Reshaping a minibinder for a DksA/TraR zinc finger protein

The target was a zinc finger DksA/TraR C4-type domain-containing protein from Candidatus Moranbacteria, or possibly one domain of it.

Target sequence: MSLTQEQLEHFKQKLLAEKSRLEDELSRFARKDESGDYHTEFPEDIGSRNDENASEVEEYADNLALEQSLEGQLREVNDALARIEKGTYGVCEKTGREIPLERLEAYPAARTVVDA

Starting binder sequence: SAIAALLRARDAIDELYDRLVREIDAEPDEDARARRRKQRDLRRLLRLRIAAEQMLQEQIDEAIRRAQ

In silico complex, binder last:
């Protein structure tokens, strides 16, 4: 069954709330550049000791991985909002089948049915 | 239902992490060492939440599969 306008608005609001949460999390340890891209800042207290340098490099790598994970999630949320705007939301992009409401309720950004 | 129970668990985890973030945010951070410690704790907490969400996502997917 196709989604009603009330259902679309419901999922849009869930996506907007998730977007806001992800943006808040990214802003805690990344800076948004003029193009709107986030990047991880290098720790301020670098290079006072060799063992501290190794620890700081590891921390930077961990922070970069976390930022990339959050950016990936944000991208998926934005893509789902775009699908709502385009009128293609709720259709599995691999099979063309409707995505069950239970899955959209759990994952409003879902692109596919389970196991597609 | 299994799906509803898992969604409630996810909501409970989200509430717990939100509370812990607020508690860390409220800690004094007047010097650079305290600020770095605070930021490290916030990042660790966020990583734990993401890992928990991924684990729950796998369980929710299985529950949805079984309901189909």
């Amino acid at each position: 069954m196709s989604l009603t306008q009330e259902q679309l608005e419901h999922f849009k609001q869930k996506l907007l709330a998730e977007k806001s949460r992800l943006e808040d999390e990214l802003s805690r340890f990344a800076r948004k550049d003029e193009s709107g891209d986030y990047h991880t800042e290098f720790p301020e207290d670098i290079g006072s000791r060799n063992d501290e340098n190794a620890s700081e490099v590891e921390e930077y790598a961990d922070n970069l991985a976390l930022e990339q994970s959050l950016e990936g999630q944000l991208r998926e949320v934005n893509d789902a909002l775009a699908r709502i705007e385009k009128g293609t939301y709720g259709v599995c992009e691999k099979t063309g089948r409707e995505i069950p409401l239970e899955r959209l309720e759990a994952y409003p950004a879902a692109r596919t049915v389970v196991d597609a | 239902s299994a799906i509803a129970a898992l969604l409630r668990a996810r909501d409970a985890i989200d509430e717990l992490y939100d509370r812990l973030v607020r508690e860390i945010d409220a800690e004094p951070d007047e010097d650079a060492r305290a600020r770095r410690r605070k930021q490290r704790d916030l990042r660790r907490l966020l990583r734990l939440r993401i890992a928990a969400e991924q684990m729950l996502q796998e369980q929710i997917d299985e529950a949805i599969r079984r309901a189909q």

The site on the target included a hydrophobic patch on its helices, formed by Phe29, Leu66 and Leu70 and bordered by Arg21, Glu25 and Arg28. A second patch included Arg103, Ala106, Tyr107, Val114 and Asp115. The 68-residue minibinder met both mainly through helix 2. All structures and binding outcomes here were computed predictions, not laboratory measurements.

The first replacement was Arg43Gly in binder helix 2. The arginine lay against target Phe29, Asn63 and Leu66, hydrogen bonding to Asn63 and forming a salt bridge with Glu59. Neither the variant nor the starting design was clearly the better predicted binder, so the start was kept. Glycine made little contact, but binder Arg47 gained a hydrogen bond to target Asn63, perhaps compensating.

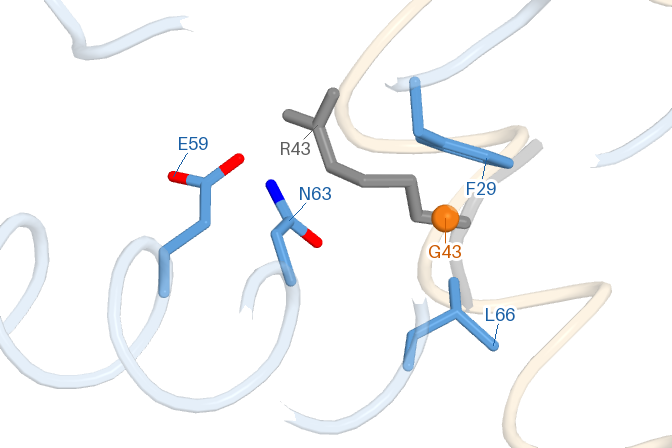
Arg43Gly, with the old side chain gray, the new residue orange, and target Phe29, Glu59, Asn63 and Leu66 blue. Throughout, dashed lines are the polar contacts of just the one model drawn; the text counts only contacts that most of the models share.

Arg43Glu reversed the charge of the same residue. Following this replacement, predicted binding was reduced. No reliable pose emerged, but repulsion from target Glu59 could explain why an acid fared worse than glycine.

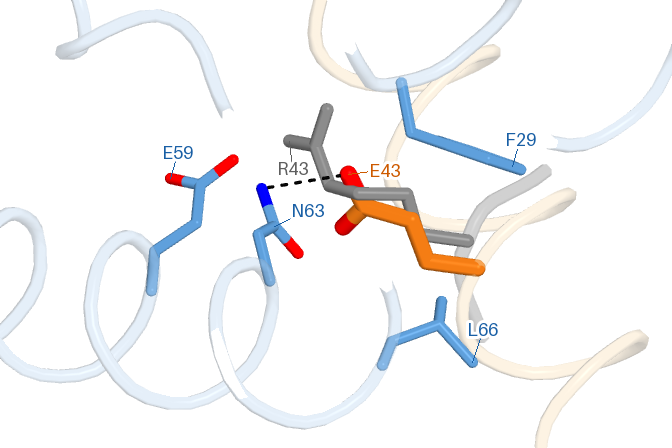
Arg43Glu beside target Phe29, Glu59, Asn63 and Leu66.

Asp61Tyr replaced the helix 2 partner in a salt bridge with target Arg103. The variant was predicted to bind about as tightly as the start and was set aside. Tyrosine rested on target Val114 and hydrogen bonded to the Asp115 backbone, while binder Arg65 lost its salt bridge to Asp115, apparently an even trade.

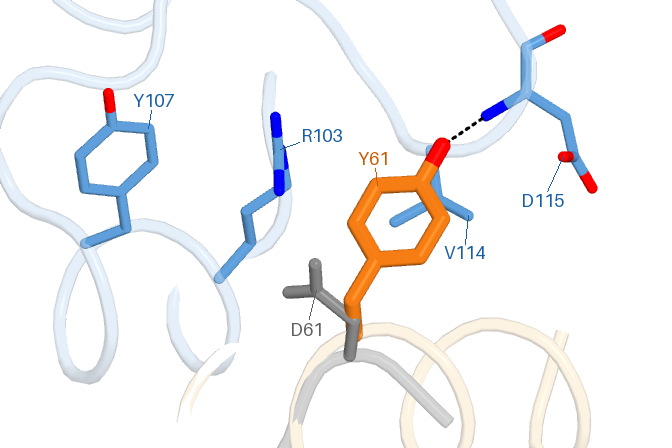
Asp61Tyr with target Arg103, Tyr107, Val114 and Asp115.

Arg47Lys changed a helix 2 residue that leaned on target Leu66. Neither design had a clear predicted advantage, so arginine stayed. Lysine added a salt bridge to target Asp62 and still reached Leu66, suggesting that either long, basic side chain suited this spot.

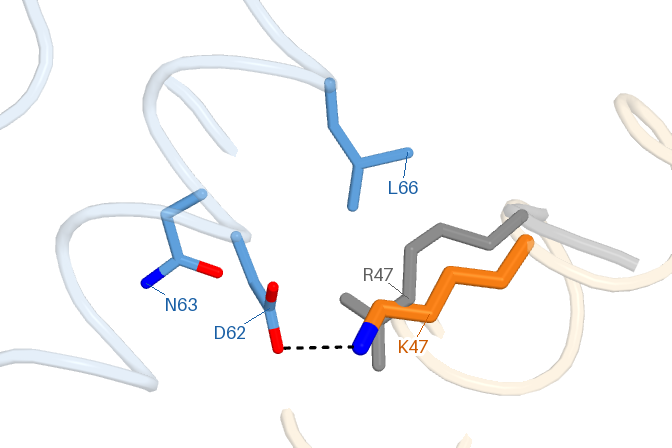
Arg47Lys near target Asp62, Asn63 and Leu66.

Ile3Phe, Arg43Leu and Arg65Gln came together. Binder Ile3, in helix 1, grazed target Glu102, Arg43 covered the hydrophobic patch, and Arg65, in helix 2, paired with target Asp115. Predicted binding fell sharply. Without a dependable pose, the loss could not be traced to any one replacement.

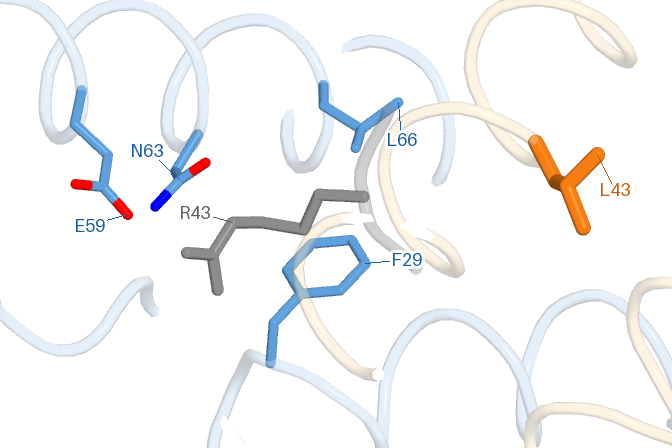
Arg43Leu overlaid on the earlier pose, with target Phe29, Glu59 and Leu66.

Arg43Thr was paired with Arg49Gln. Binder Arg49, also in helix 2, lay against target Arg21 despite their like charges and formed a salt bridge with Glu25. The variant was predicted to bind far less tightly than the start. Its placement was uncertain, though removing both positive charges may have weakened attraction to the target's acidic residues.

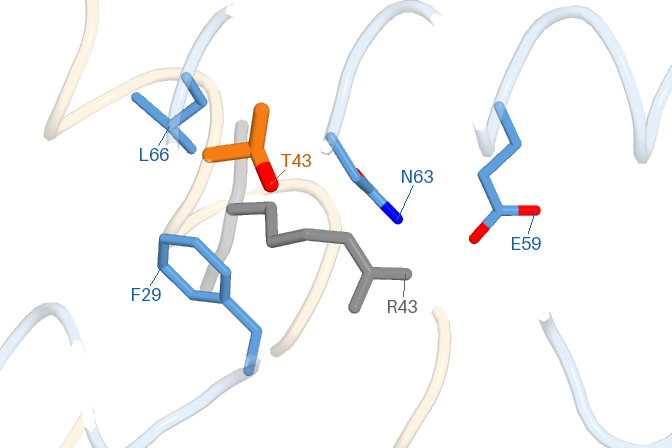
Arg43Thr overlaid on the earlier pose, with target Phe29, Glu59 and Leu66.

Leu7Phe in helix 1 accompanied Leu56Ala and Ile64Phe in helix 2. Leu7 touched target Ala106, Leu56 skimmed target Tyr107, and Ile64 sat on target Arg103 and Val114. Of the two designs, the start was the better predicted binder. The variant had no trustworthy pose; the added rings may have crowded the second patch.

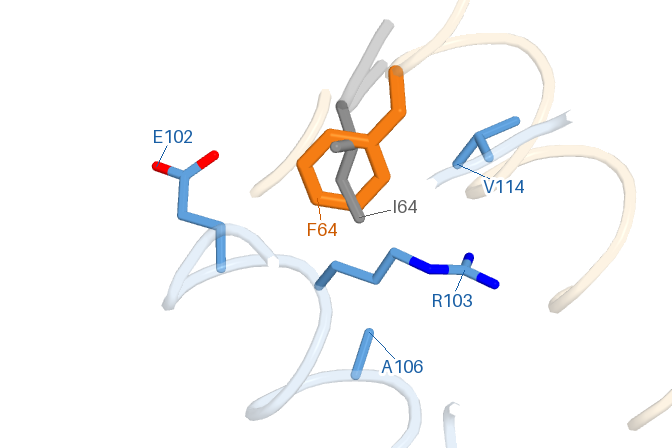
Ile64Phe among target Glu102, Arg103, Ala106 and Val114.

Ile3Arg and Leu46Glu altered the binder's peripheral Ile3 and a helix 2 leucine nestled against target Glu25, Phe29, Leu66 and Leu70. Following these replacements, predicted binding was greatly reduced. Contacts could not be assigned, but a carboxylate would probably be unwelcome among hydrophobic groups and next to another acid.

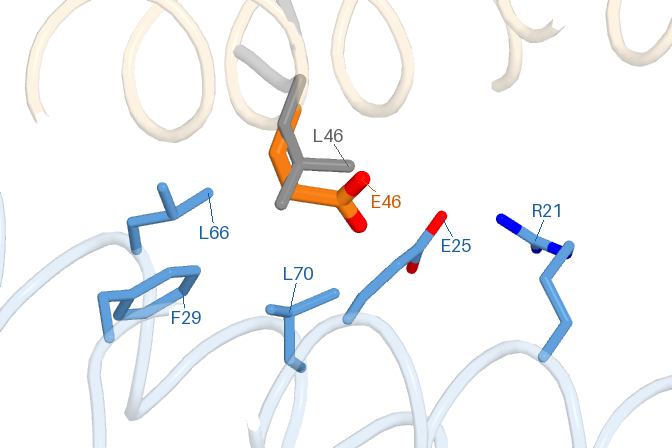
Leu46Glu overlaid on the earlier pose, with target Glu25, Phe29, Leu66 and Leu70.

Arg43Tyr put an aromatic ring where arginine met target Phe29, Asn63 and Leu66. The modelled complex held far less tightly than the starting one and had no well-defined arrangement. Since glycine had been tolerated, the rigid ring was a likelier cause than the missing charge.

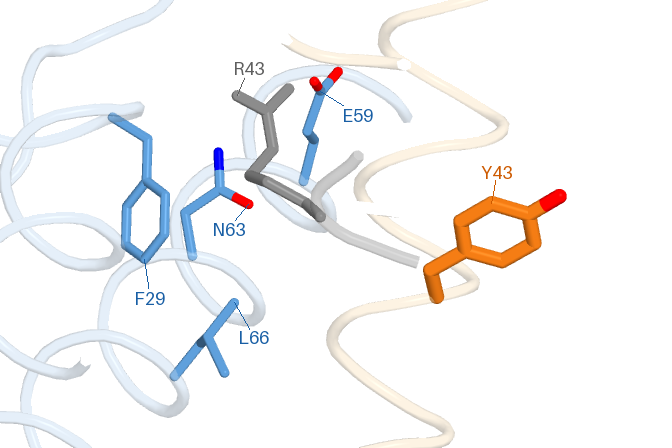
Arg43Tyr overlaid on the earlier pose, with target Phe29, Asn63 and Leu66.

Val21Gln changed a helix 1 residue that brushed target Arg28, and Arg36His a helix 2 residue salt-bridged to target Asp45. Neither variant nor start stood out in predicted binding, and the start remained. Glutamine hydrogen bonded to Arg28, but histidine gave up the salt bridge and binder Leu7, Arg10 and Gln39 lost contacts, plausibly cancelling the gain.

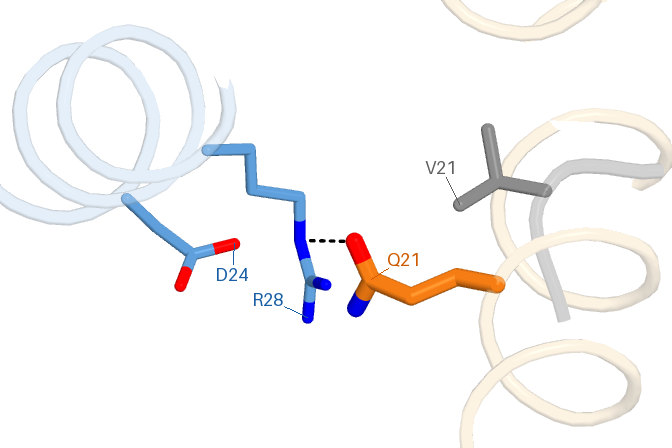
Val21Gln beside target Asp24 and Arg28.

Arg43His, at the hydrophobic patch, came with Leu56Arg and Ala67Ser, at helix 2 positions that scarcely reached target Tyr107 and Glu102, respectively. Predicted binding dropped steeply. No reliable contacts were available to explain this, although histidine's ring may have fitted as poorly as tyrosine's.

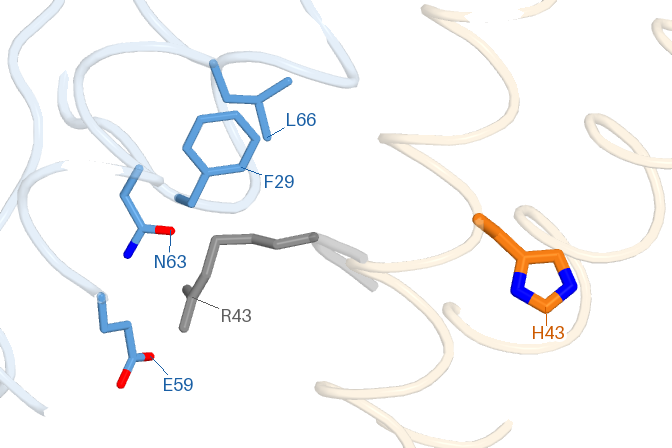
Arg43His overlaid on the earlier pose, with target Phe29, Asn63 and Leu66.

Leu46Val shortened the binder side chain facing target Glu25, Phe29, Leu66 and Leu70. The variant was predicted to bind far more tightly than the start and became the best design so far. Valine kept all those contacts except Leu66. In helix 1, Asp14 gained a salt bridge with target Arg21, Tyr17 settled against that arginine, and Leu7 reached target Glu105, although binder Gln57 largely let go of target Tyr107. The smaller hydrophobic residue may have let helix 1 sit closer.

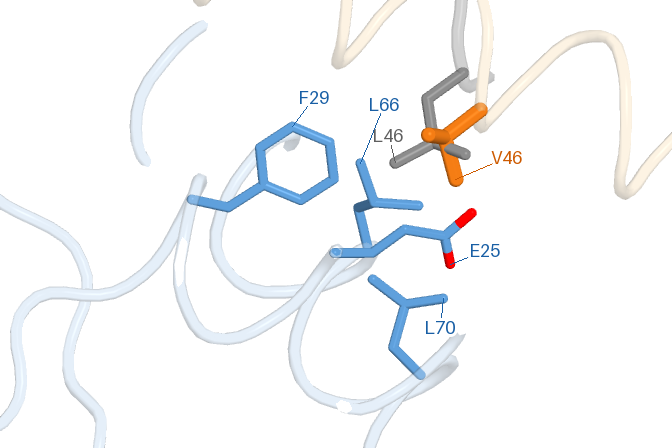
Leu46Val among target Glu25, Phe29, Leu66 and Leu70.

Val46Gln and Ile50Thr then replaced that valine and a helix 2 neighbour in light contact with target Leu66, Ser69, Leu70 and Gln73. The best design so far was the better predicted binder by a wide margin. The variant could not be placed reliably; its polar groups probably matched the hydrophobic patch poorly.

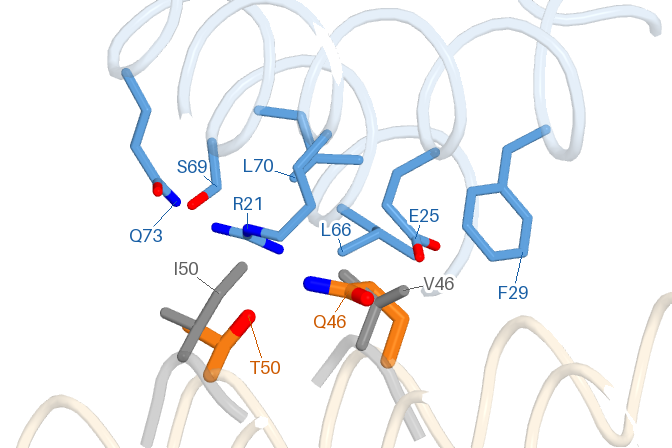
Val46Gln and Ile50Thr with target Phe29, Leu66, Ser69, Leu70 and Gln73.

Arg49Gln was next made alone in the Val46 design, where the arginine still met target Arg21 and Glu25. Following this replacement, predicted binding was much reduced. Glutamine hardly reached either residue, the binder shifted, and its Leu7 and Arg10 lost their hold on target Ala106. Arginine's packing and salt bridge apparently outweighed any repulsion from Arg21.

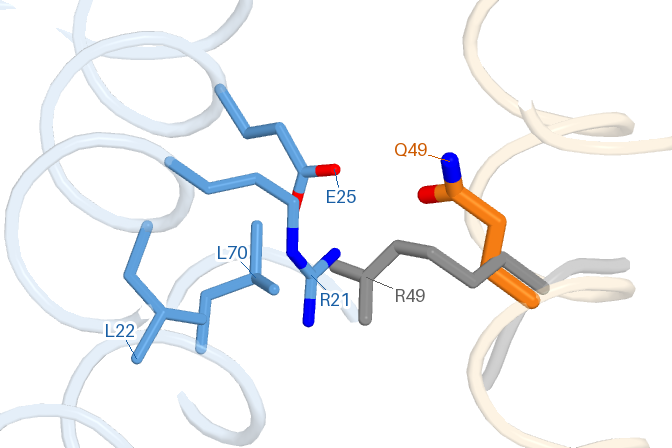
Arg49Gln near target Arg21, Leu22, Glu25 and Leu70.

Val46Ala and Ile64Met changed the binder residues resting on target Glu25, Phe29 and Leu70 and on target Arg103 and Val114, respectively. The variant was expected to bind less tightly than the best design so far. Methionine kept its partners and added target Glu102, while alanine touched only Phe29 and Leu66, and the recent helix 1 contacts vanished. Alanine may have been too small, though its effect was not isolated.

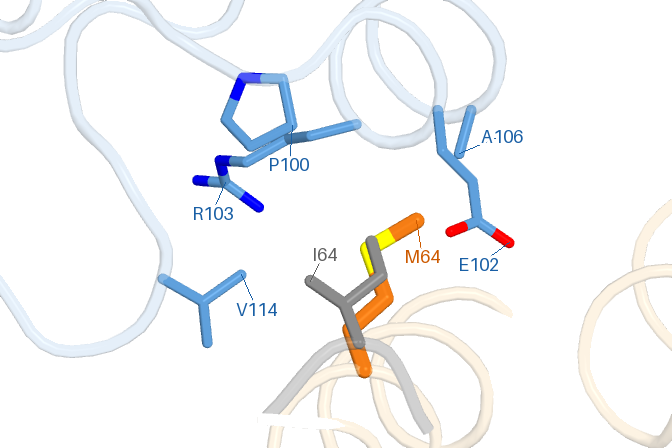
Ile64Met among target Pro100, Glu102, Arg103 and Val114.

Arg43Lys came with Gln57Arg. By now binder Arg43 lay on target Phe29, Asn63 and Leu66, hydrogen bonded to the Phe29 backbone and paired with Glu67, while Gln57 in helix 2 only skirted target Arg103, Ala106 and Tyr107. The variant was the better predicted binder, and both replacements were carried forward. Lysine retained the packing without those polar bonds, and Arg57 lay against Tyr107. That contact may have helped, but neither replacement was tested alone.

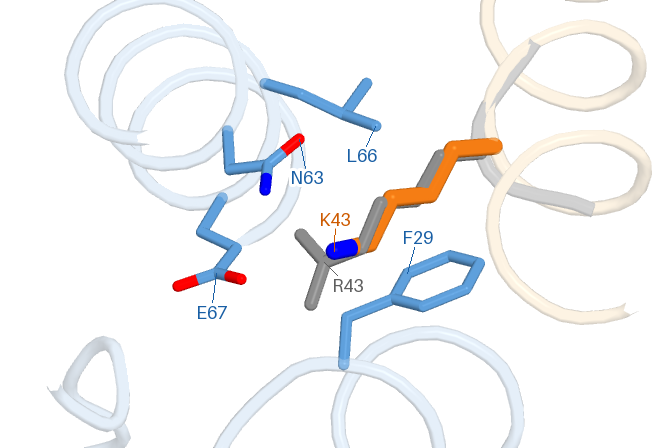
Arg43Lys beside target Phe29, Asn63, Leu66 and Glu67.

Glu27Asp, Gln39Ile and Glu53Gln followed. Glu27, in the binder's loop, had no lasting target contact; in helix 2, Gln39 hydrogen bonded to the backbone of target Arg28 and Glu53 formed a salt bridge with target Arg21. Predicted binding was enhanced, and all three were kept. The new residues made little or no contact. Instead, binder Tyr17 engaged target Asp24 and Glu25, and binder Val21 met target Arg28, while binder Ile3 and Leu7 lost contacts. The benefit may have come indirectly, from a resettling of helix 1.

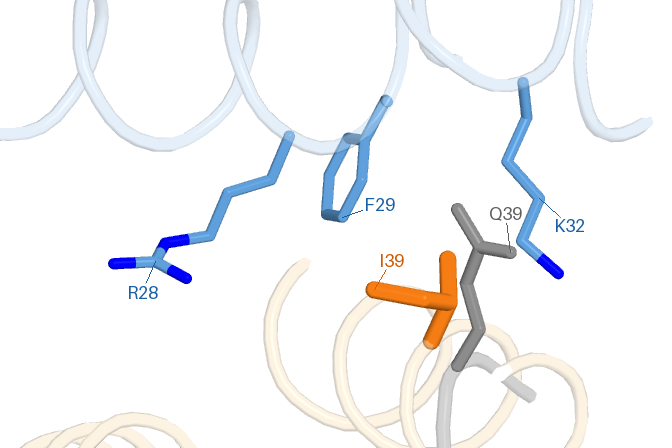
Gln39Ile near target Arg28, Phe29 and Lys32.

Asp14Glu lengthened a helix 1 acid that no longer had a consistent target partner. The variant was predicted to bind about as tightly as the best design so far and was not adopted. Glutamate found no partner either. Binder Arg49 regained its salt bridge with target Glu25 and Ile39 reached target Phe29, perhaps offset by Tyr17 losing its hydrogen bond to target Asp24.

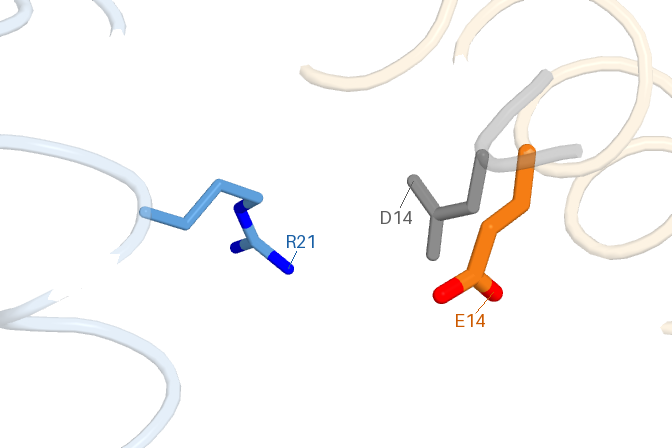
Asp14Glu with target Arg21.

The best design overall carried Glu27Asp, Gln39Ile, Arg43Lys, Leu46Val, Glu53Gln and Gln57Arg. It was predicted to bind far better than the start, with a confidently modelled interface.

Final binder sequence: SAIAALLRARDAIDELYDRLVREIDADPDEDARARRRKIRDLKRLVRLRIAAQQMLREQIDEAIRRAQ

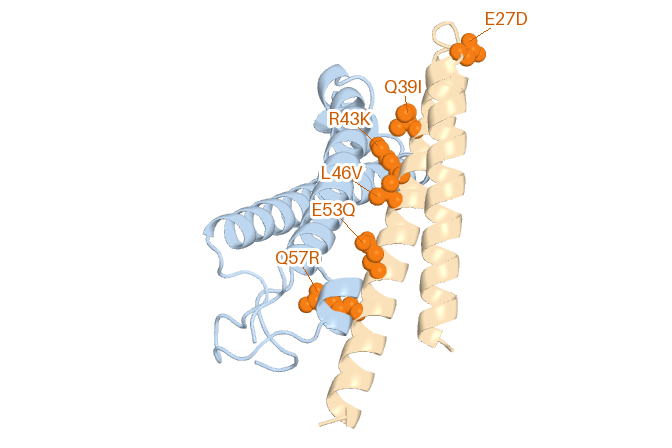
The final complex, with the target pale blue, the binder pale orange and side chains that differ from the start as orange spheres.

The predictions favored a compact hydrophobic residue, valine, at binder position 46 against target Phe29 and Leu70, supported by binder Leu42. Around it they favored long, flexible, basic side chains: Lys43 across target Phe29, Asn63 and Leu66, arginine or lysine at 47 over Leu66, and Arg49 against Arg21. From helix 1, Tyr17 met target Asp24 and Glu25, while Val21 and the acidic Asp25 held target Arg28.

At the second patch, the favored binder placed Arg57 on target Tyr107, hydrophobic Ile60 and Ile64 against target Ala106 and Val114, and Asp61 and Arg65 opposite the complementary charges of target Arg103 and Asp115. The predictions argued against glutamate or tyrosine at binder position 43 and glutamine at 49. Less certainly, because the replacements came in combinations, they also disfavored leucine, threonine or histidine at 43, polar or very small residues at 46, and phenylalanine at 7 and 64.